Mutating a nanobody against an archaeal Hsp20 protein

The target is an Hsp20 family protein from a Candidatus Bathyarchaeota archaeon: MKEPEPLIDIFQNGDNIMVVAELKGFRKENIKARVEKRRLVLSANAHGRSYHKILSLPKAVVPESMRMAYKNGVVEIILKKAIEAKAIKELAG

The starting nanobody, numbered sequentially rather than by an antibody scheme: EVQLVESGGGLVQAGESLRLSCAASGSISSSYMVGWYRQPPGKQREGVAAISSSGDEFYAESVKGRFAISKANAKNTVYLQMNSLRPEDTAVYYCKVSDYSGSYWGQGTQVTVSS

Predicted starting complex, target first:
Amino acid sequence: MKEPEPLIDIFQNGDNIMVVAELKGFRKENIKARVEKRRLVLSANAHGRSYHKILSLPKAVVPESMRMAYKNGVVEIILKKAIEAKAIKELAG
Amino acid sequence: EVQLVESGGGLVQAGESLRLSCAASGSISSSYMVGWYRQPPGKQREGVAAISSSGDEFYAESVKGRFAISKANAKNTVYLQMNSLRPEDTAVYYCKVSDYSGSYWGQGTQVTVSS
């Protein structure tokens, strides 16, 4: 039994990361995404089929910023980049 | 059914620019997801740039700052401006458009960047 690996692409712009995943055979309500700083956990379950993938993101993200859209078998997840920079206050001279 | 035809590919030197066009046989609207993908020699297809369902532009890390995607709905055309080309950008470039009935791919246009 062969399990095809879904095509997953990670894109970026200035403020956001977009993950595009082809999850044919799943409905939007069967797809779940969860994020911890730099990891996106993507899962889907329907009709005895299941899918689970952990993705390393290029930047830390704000978990509550997640927006997910599903269109024609393609999942689009957008996450706002978090500030990884230290909150180190520069010493005023 | 939407047919897509890419054009604008060719042979260029490293550091030069190309603009790819993707002409669609039907209307493309802001509700379509559109993107450019590429298949380097001997490798699998990879995403290059996309316009999200909300209309925002996104890019693969390898092309960020060098490529720009756009679309002209009045012309049913998607563009990819490719600046500061590198030999590793050599690939067949494909346009993709998705709507509620399916995803459609063009036939591809070859881009070859020599050093």
């Amino acid at each position: 039994m062969k399990e095809p690996e879904p095509l997953i692409d990670i894109f970026q712009n200035g403020d956001n990361i977009m993950v595009v995943a082809e999850l044919k055979g799943f409905r939007k309500e069967n797809i779940k995404a969860r994020v911890e700083k730099r990891r996106l956990v993507l899962s889907a379950n329907a009709h005895g089929r299941s899918y689970h993938k952990i993705l390393s993101l290029p930047k830390a993200v704000v978990p509550e910023s997640m927006r997910m859209a599903y269109k024609n078998g393609v999942v689009e997840i957008i996450l706002k980049k978090a500030i990884e920079a230290k909150a180190i206050k520069e010493l005023a001279g | 059914e939407v047919q897509l035809v890419e054009s604008g590919g060719g042979l260029v030197q490293a550091g030069e620019s190309l603009r790819l066009s993707c002409a669609a046989s039907g209307s493309i609207s802001s509700s379509y997801m559109v993107g450019w993908y590429r298949q380097p020699p001997g490798k699998q297809r990879e995403g290059v740039a996309a316009i999200s369902s909300s209309g925002d532009e996104f890019y693969a890390e390898s092309v960020k700052g060098r490529f720009a995607i756009s679309k002209a709905n009045a012309k049913n055309t998607v563009y990819l401006q490719m600046n500061s080309l590198r030999p590793e950008d050599t690939a067949v470039y494909y346009c993709k458009v998705s709507d509620y009935s399916g995803s459609y791919w063009g036939q591809g246009t070859q881009v070859t960047v020599s050093s």

All structures and binding outcomes here are computed predictions, not measurements.

Round 1. Q: Does the nanobody mutation S98N increase predicted binding, decrease it or leave it unchanged? A: It increases it. In CDR3, S98 has no consistent contact with the target, while N98 rests against target strand residue V74. Asparagine is a little longer than serine and seems to reach this surface without crowding it. The S98N design becomes the template, the best design so far, on which new mutations are made.

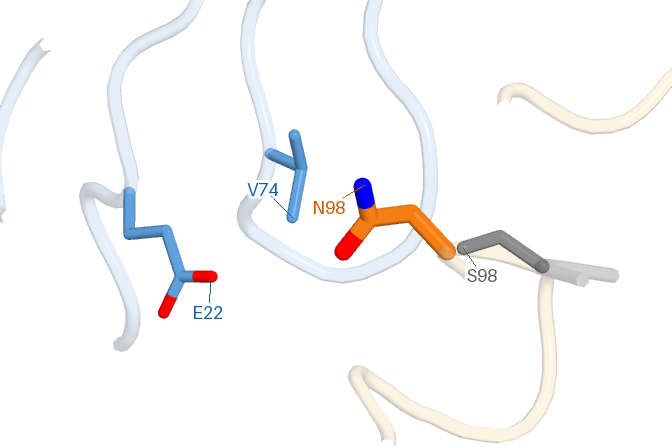
S98N near target E22 and V74, with the old side chain gray, the new one orange and target residues blue. Here and below, any dashes link polar atoms that lie close in one sampled model; the discussion ignores those that don't recur across predictions.

Round 2. Q: If M33R is the only difference from the template, does predicted binding stay the same? A: No, it falls. In CDR1, M33 lies against target V20 and E76. Arginine keeps those contacts and adds a salt bridge to E76, but nanobody N98 loses touch with target V74. A long, charged side chain may disturb its neighbors more than the ion pair repays. The template stays.

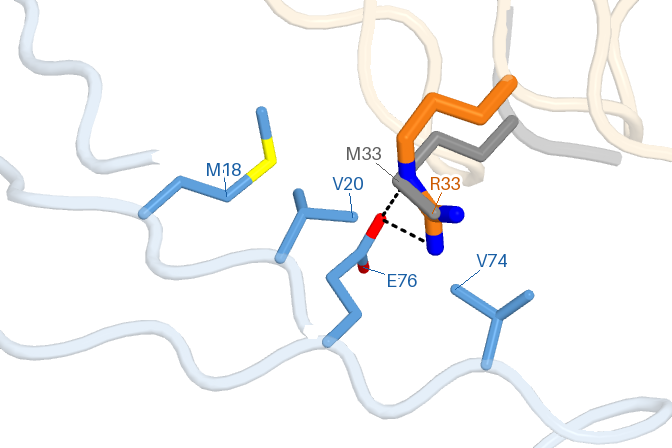
M33R beside target M18, V20, V74 and E76.

Round 3. Q: Is S52V/F58H bad news for binding? A: Yes, predicted binding suffers badly. In the template's CDR2, S52 only grazes target M18, E76 and I78, while F58 nestles among target F11, Q12, N13, N16, M18 and I78. The mutant cannot be placed reliably on the target, so there are no new contacts to read, and the blame cannot be divided. Both mutations are dropped.

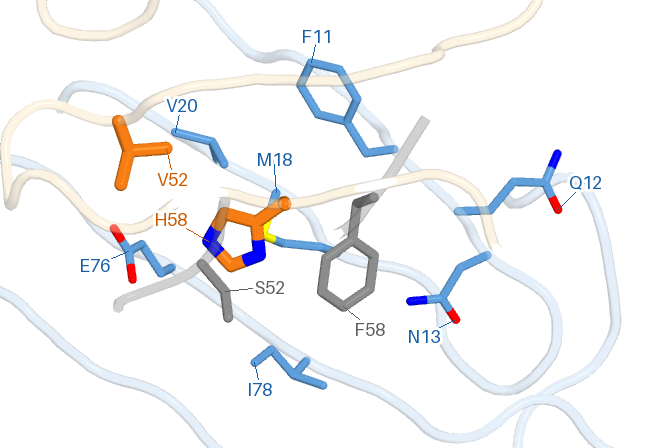
S52V/F58H with target F11, Q12, N13, M18, V20, E76 and I78.

Round 4. Q: Does F58S raise, lower or preserve predicted binding? A: It lowers it sharply, and the complex again has no dependable arrangement. This time nanobody position 58 is the only change. Serine is small and polar, so it probably cannot replace a ring that covers the greasy side chains of target F11, M18 and I78. The template keeps F58.

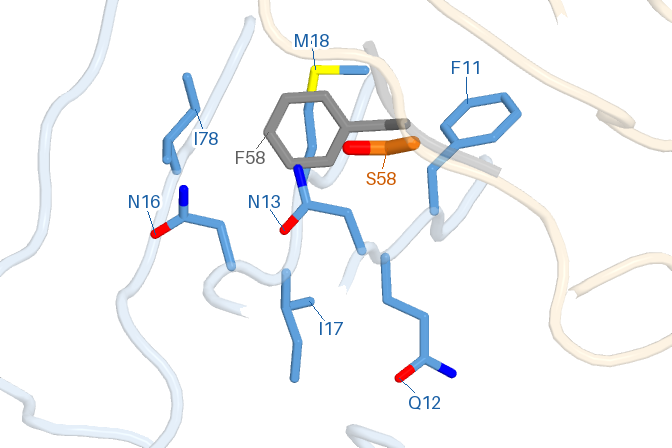
F58S among target F11, Q12, N13, N16, M18 and I78.

Round 5. Q: With F58H/S101E and nothing else changed, does modelled binding hold? A: No, it drops a long way. H58 still meets target F11, Q12, N13 and M18 and gains a hydrogen bond to N13, but loses N16 and I78. In CDR3, position 101 only brushes target N72 before and after. The smaller, more polar ring is the likelier culprit, though the pair does not isolate it. Neither mutation is kept.

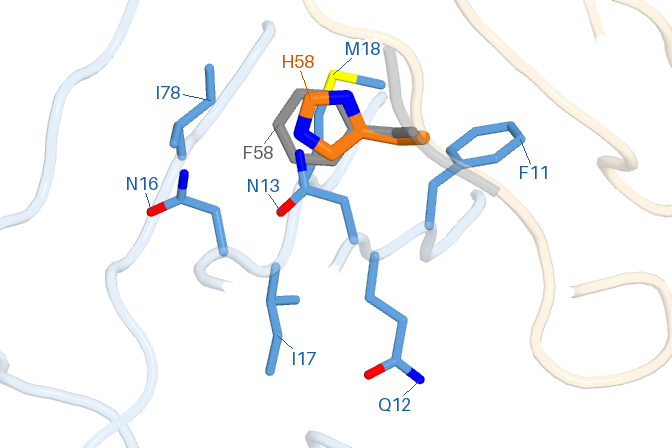
F58H among target F11, Q12, N13, N16, M18 and I78.

Round 6. Q: Does Y32D/M33L spell trouble for binding? A: No, predicted binding rises. In CDR1, Y32 hardly reaches target K71, whereas D32 forms a salt bridge with it. L33 keeps methionine's contact with target V20 and gives up the one with E76. An acid near a lysine and a leucine against a valine are both sensible pairings, but neither can claim the gain alone. Both join the template.

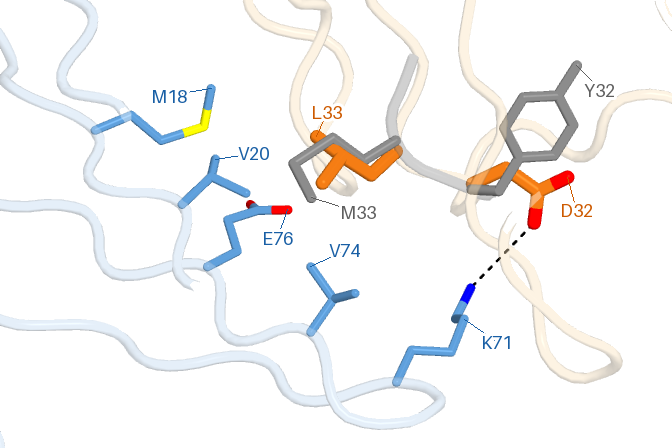
Y32D/M33L with target M18, V20, K71, V74 and E76.

Round 7. Q: Is predicted binding higher, lower or unchanged with G102K? A: Essentially unchanged. This CDR3 position skims target N72 as either glycine or lysine. The added length and charge find no partner, which suggests that the side chain has open space around it. The template keeps G102.

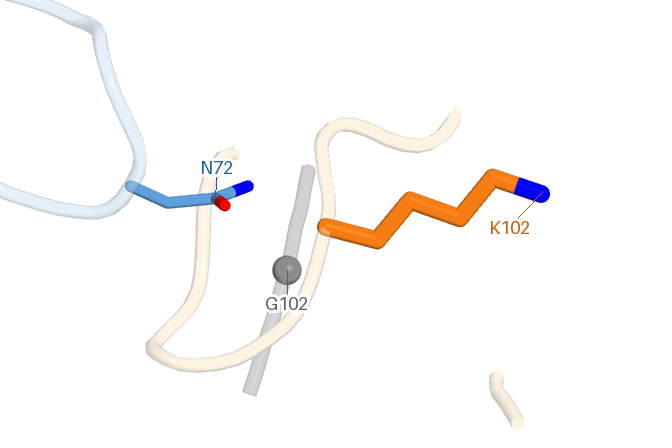
G102K next to target N72.

Round 8. Q: If S52A is the sole change, is binding expected to remain the same? A: Yes, about the same. In the current template S52 touches target M18, and alanine does too, so the hydroxyl looks dispensable. The backbone of nanobody S101 gains a hydrogen bond to target N72, with no clear benefit. S52 stays.

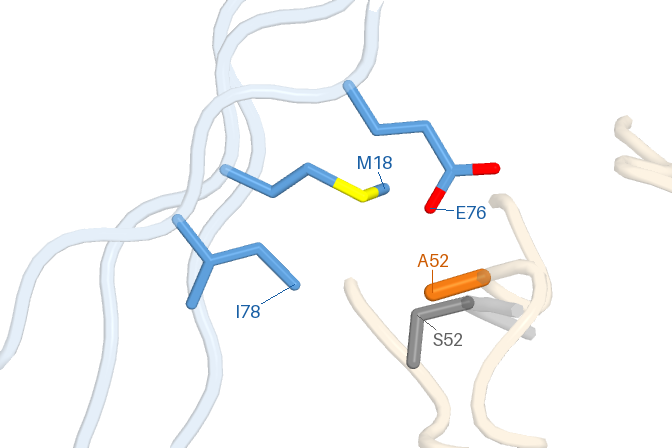
S52A beside target M18, E76 and I78.

Round 9. Q: Does Y100W hurt binding? A: No, the prediction is neutral. In CDR3, Y100 leans on target K71, and its backbone hydrogen-bonds to target N72. Tryptophan makes only glancing contact with either, which suggests that the tyrosine's interactions add little. The template is unchanged.

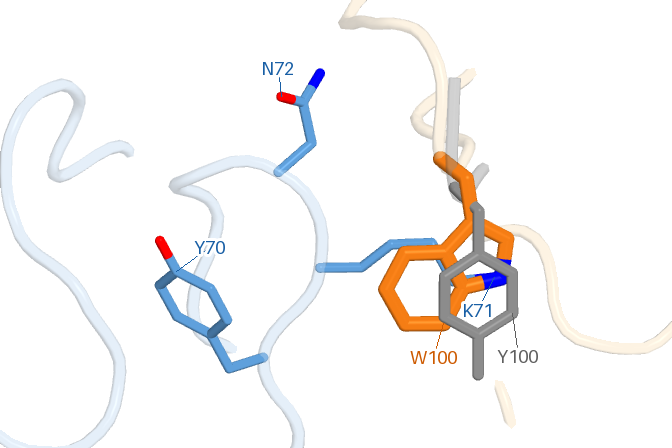
Y100W near target Y70, K71 and N72.

Round 10. Q: Does F58Y/Y100W move predicted binding up, down or neither? A: Neither, to any clear degree. Y58 covers the same target patch as phenylalanine except for I78. W100 lies against target K71 but lacks the backbone hydrogen bond to N72. Both positions remain large and aromatic, which may be why the pair is tolerated. It is not carried forward.

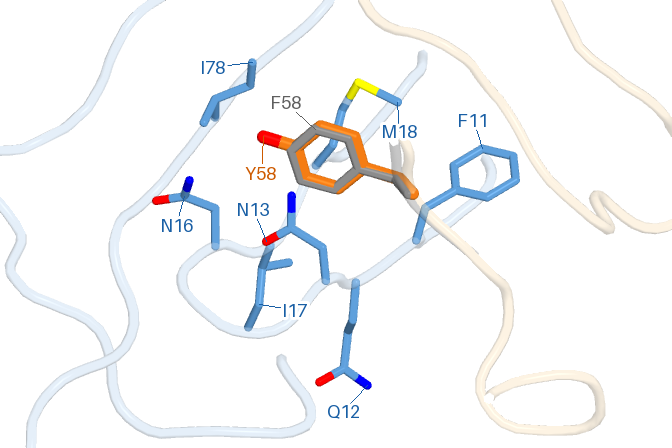
F58Y among target F11, Q12, N13, N16, M18 and I78.

Round 11. Q: With D99E as the only difference, does modelled binding stay level? A: Yes, roughly. This CDR3 residue hydrogen-bonds to target N72 through its backbone, and glutamate keeps that bond. A contact made by the main chain plausibly cares little about an extra carbon in the side chain. D99 remains.

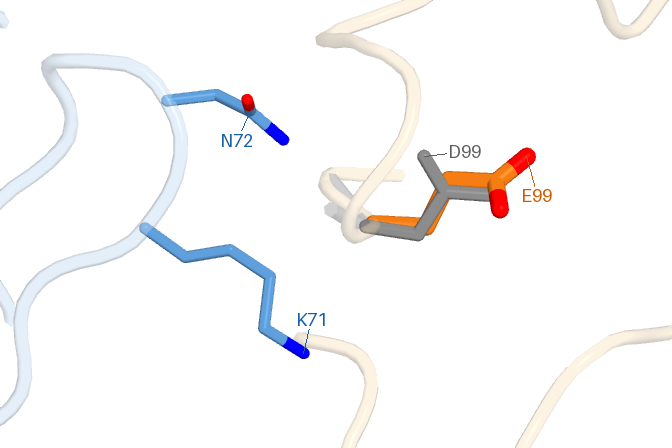
D99E beside target K71 and N72.

Round 12. Q: Is L33M/E57K bad news for binding? A: No, it is predicted to be neutral. M33 keeps the contact with target V20 and adds V74 and E76. In CDR2, position 57 reverses its charge yet retains its backbone hydrogen bond to target N13. The result hints that leucine was not essential in round 6, although E57K could be masking a difference. Neither mutation is adopted.

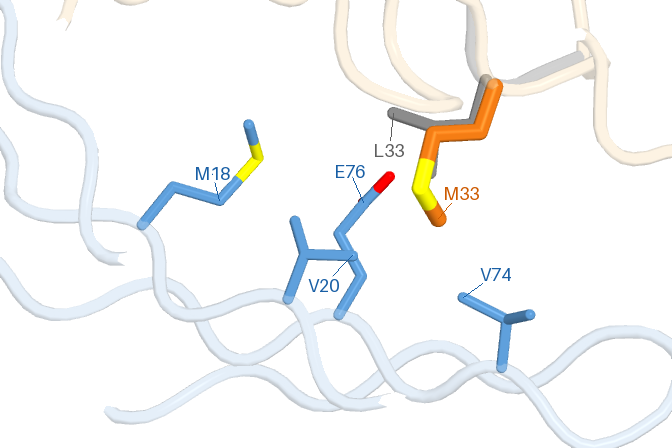
L33M with target M18, V20, V74 and E76.

Round 13. Q: Does K96V/G102R strengthen, weaken or preserve predicted binding? A: It weakens it greatly. In CDR3, K96 forms a salt bridge with target E22, while the short, uncharged valine makes no lasting contact. R102, like glycine, only grazes target N72. New contacts of nanobody L33 with target M18 and nanobody F58 with target I17 do not compensate. Since G102K is tolerated, the lost salt bridge is the probable cause, though K96V is not tested alone. The template stands.

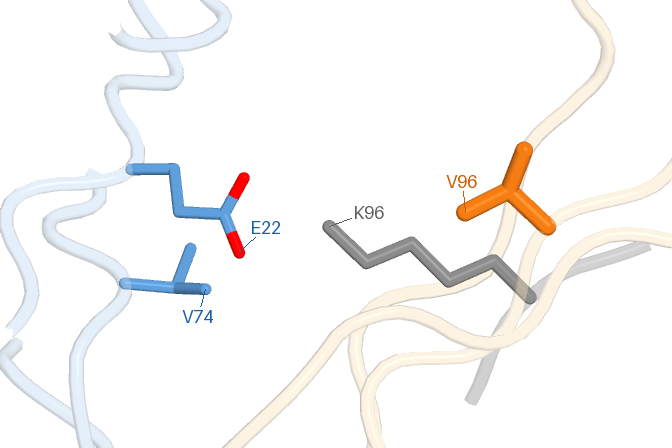
K96V near target E22 and V74.

Round 14. Q: If only G102H is introduced, does predicted binding remain the same? A: Yes, more or less. Where glycine just brushes target N72, H102 forms a hydrogen bond to it. That bond comes from the backbone, and the histidine ring itself appears to add little. The template keeps glycine.

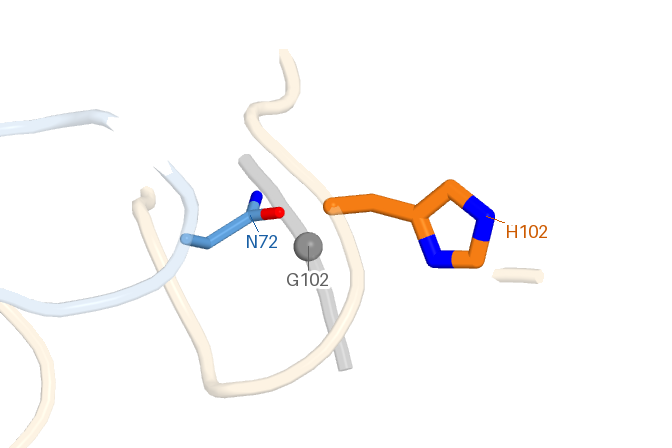
G102H next to target N72.

Round 15. Q: Is D32E a problem for binding? A: No, predicted binding hardly moves. The longer acid loses the salt bridge and only skims target K71, while nanobody L33 picks up target M18. Either the changes offset each other or this salt bridge is worth little, as is common for ion pairs exposed to water. D32 stays.

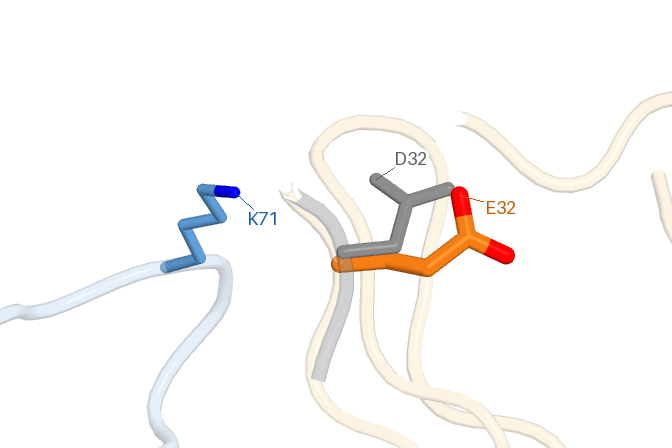
D32E beside target K71.

Round 16. Q: Is the predicted effect of Y100I a gain, a loss or no change? A: No real change. Isoleucine gives up the close contact with target K71 and the backbone hydrogen bond to target N72, touching both only lightly. Together with Y100W, this suggests that nanobody position 100 needs neither those contacts nor an aromatic ring. Y100 is retained.

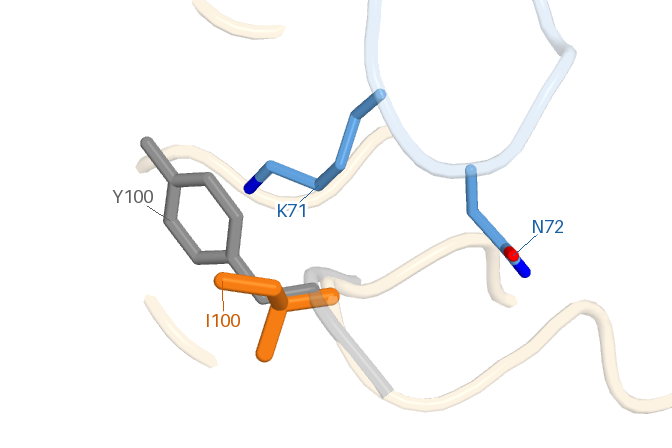
Y100I near target K71 and N72.

Round 17. Q: With F58Y on its own, does modelled binding match the template's? A: Yes, closely. Tyrosine sits against target F11, Q12, N13, N16 and M18, losing only I78. Set beside the serine and histidine designs, this suggests that the patch favors a six-membered aromatic ring and has room for a hydroxyl. With nothing clearly gained, F58 stays.

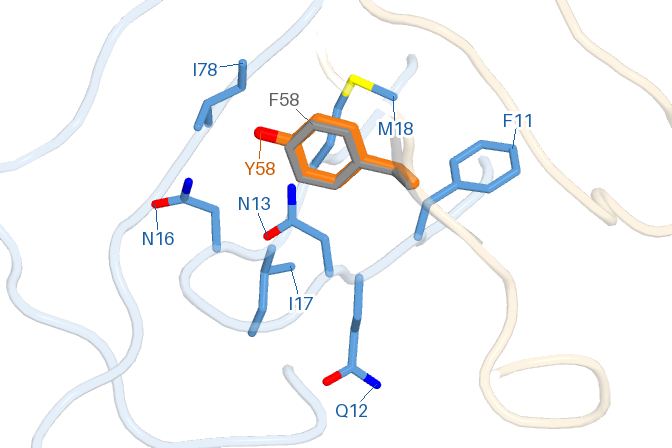
F58Y with target F11, Q12, N13, N16, M18 and I78.

Round 18. Q: Does S103N harm binding? A: No, predicted binding improves. In CDR3, S103 scarcely reaches target V74, whereas N103 settles against it and hydrogen-bonds to target E22. Nanobody N98 and the G102 backbone gain hydrogen bonds to target N72, and nanobody F58 adds target I17. Meanwhile, target K71 loses its salt bridge with nanobody D32 and its hydrogen bond with the S31 backbone. The amide's extra reach seems to seat CDR3 well enough to outweigh those losses. S103N joins the template.

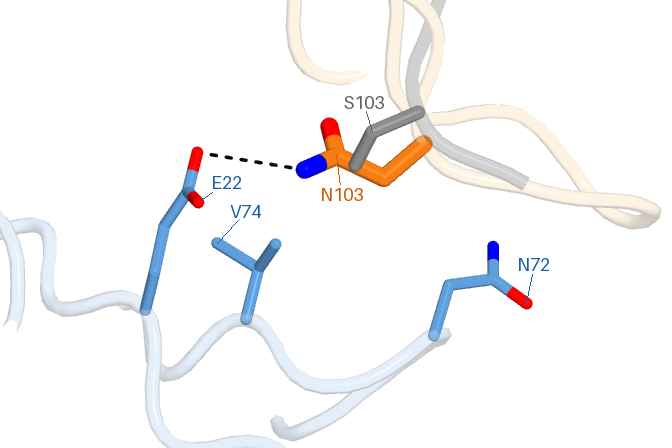
S103N beside target E22, N72 and V74.

Round 19. Q: Does N98R increase predicted binding, decrease it or leave it unchanged? A: It decreases it severely. N98 touches target V74 and hydrogen-bonds to target N72 and the K71 backbone. Arginine lies along K71 and V74, trading those bonds for a hydrogen bond to the V74 backbone and a salt bridge with target E76. Target N72 also swaps a backbone partner, from nanobody G102 to Y100. The long side chain may overshoot a site that suits a compact amide, though the contacts alone do not explain so large a loss. N98 stays.

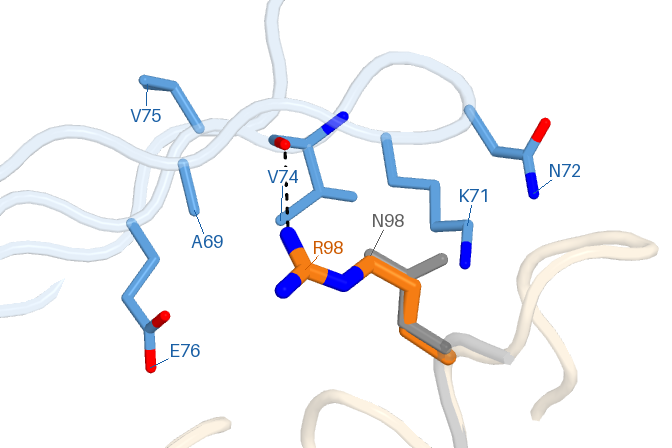
N98R with target A69, K71, N72, V74, V75 and E76.

The best design carries Y32D/M33L/S98N/S103N, has a confidently modelled interface and is predicted to bind far better than the starting nanobody: EVQLVESGGGLVQAGESLRLSCAASGSISSSDLVGWYRQPPGKQREGVAAISSSGDEFYAESVKGRFAISKANAKNTVYLQMNSLRPEDTAVYYCKVNDYSGNYWGQGTQVTVSS

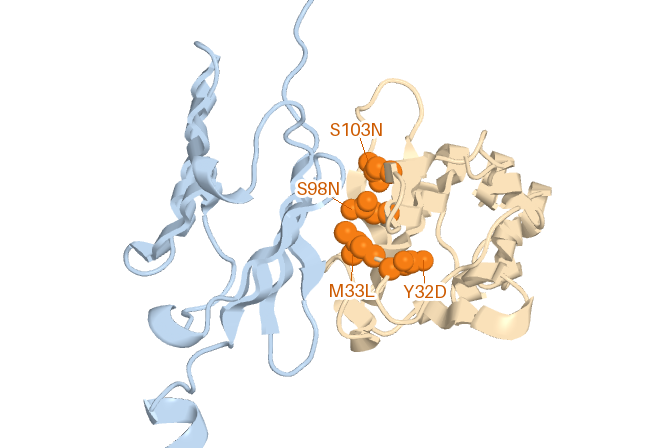
The final complex, with the target pale blue, the nanobody pale orange and the side chains that differ from the start as orange spheres.

So what does this target want from a binder? Along its strand around F11 and Q12, the predictions favor phenylalanine or tyrosine at nanobody position 58, also covering target N13 and M18. Nanobody Y37 and A50 flank target F11, and the backbones of nanobody G47, E57 and Y59 hydrogen-bond to target D9, N13 and Q12, respectively. Nearby, leucine or methionine at nanobody position 33 suits target V20, and nanobody S53 bonds to target E76.

Around target E22, N72 and V74, the predictions favor compact asparagines at nanobody positions 98 and 103, which combine close packing with hydrogen bonds, and probably a lysine at 96 to pair with E22. Either acid is accepted at nanobody position 32, and its salt bridge appears optional. Positions 52, 57, 99, 100 and 102 tolerate some changes without a predicted gain.

The nanobody changes to avoid are serine, and probably histidine, at position 58, the likely costly removal of K96, and arginine at 33 or 98. Both arginines form a salt bridge with target E76 and still lower predicted binding, so fitting the available space seems to matter more here than adding a charge pair.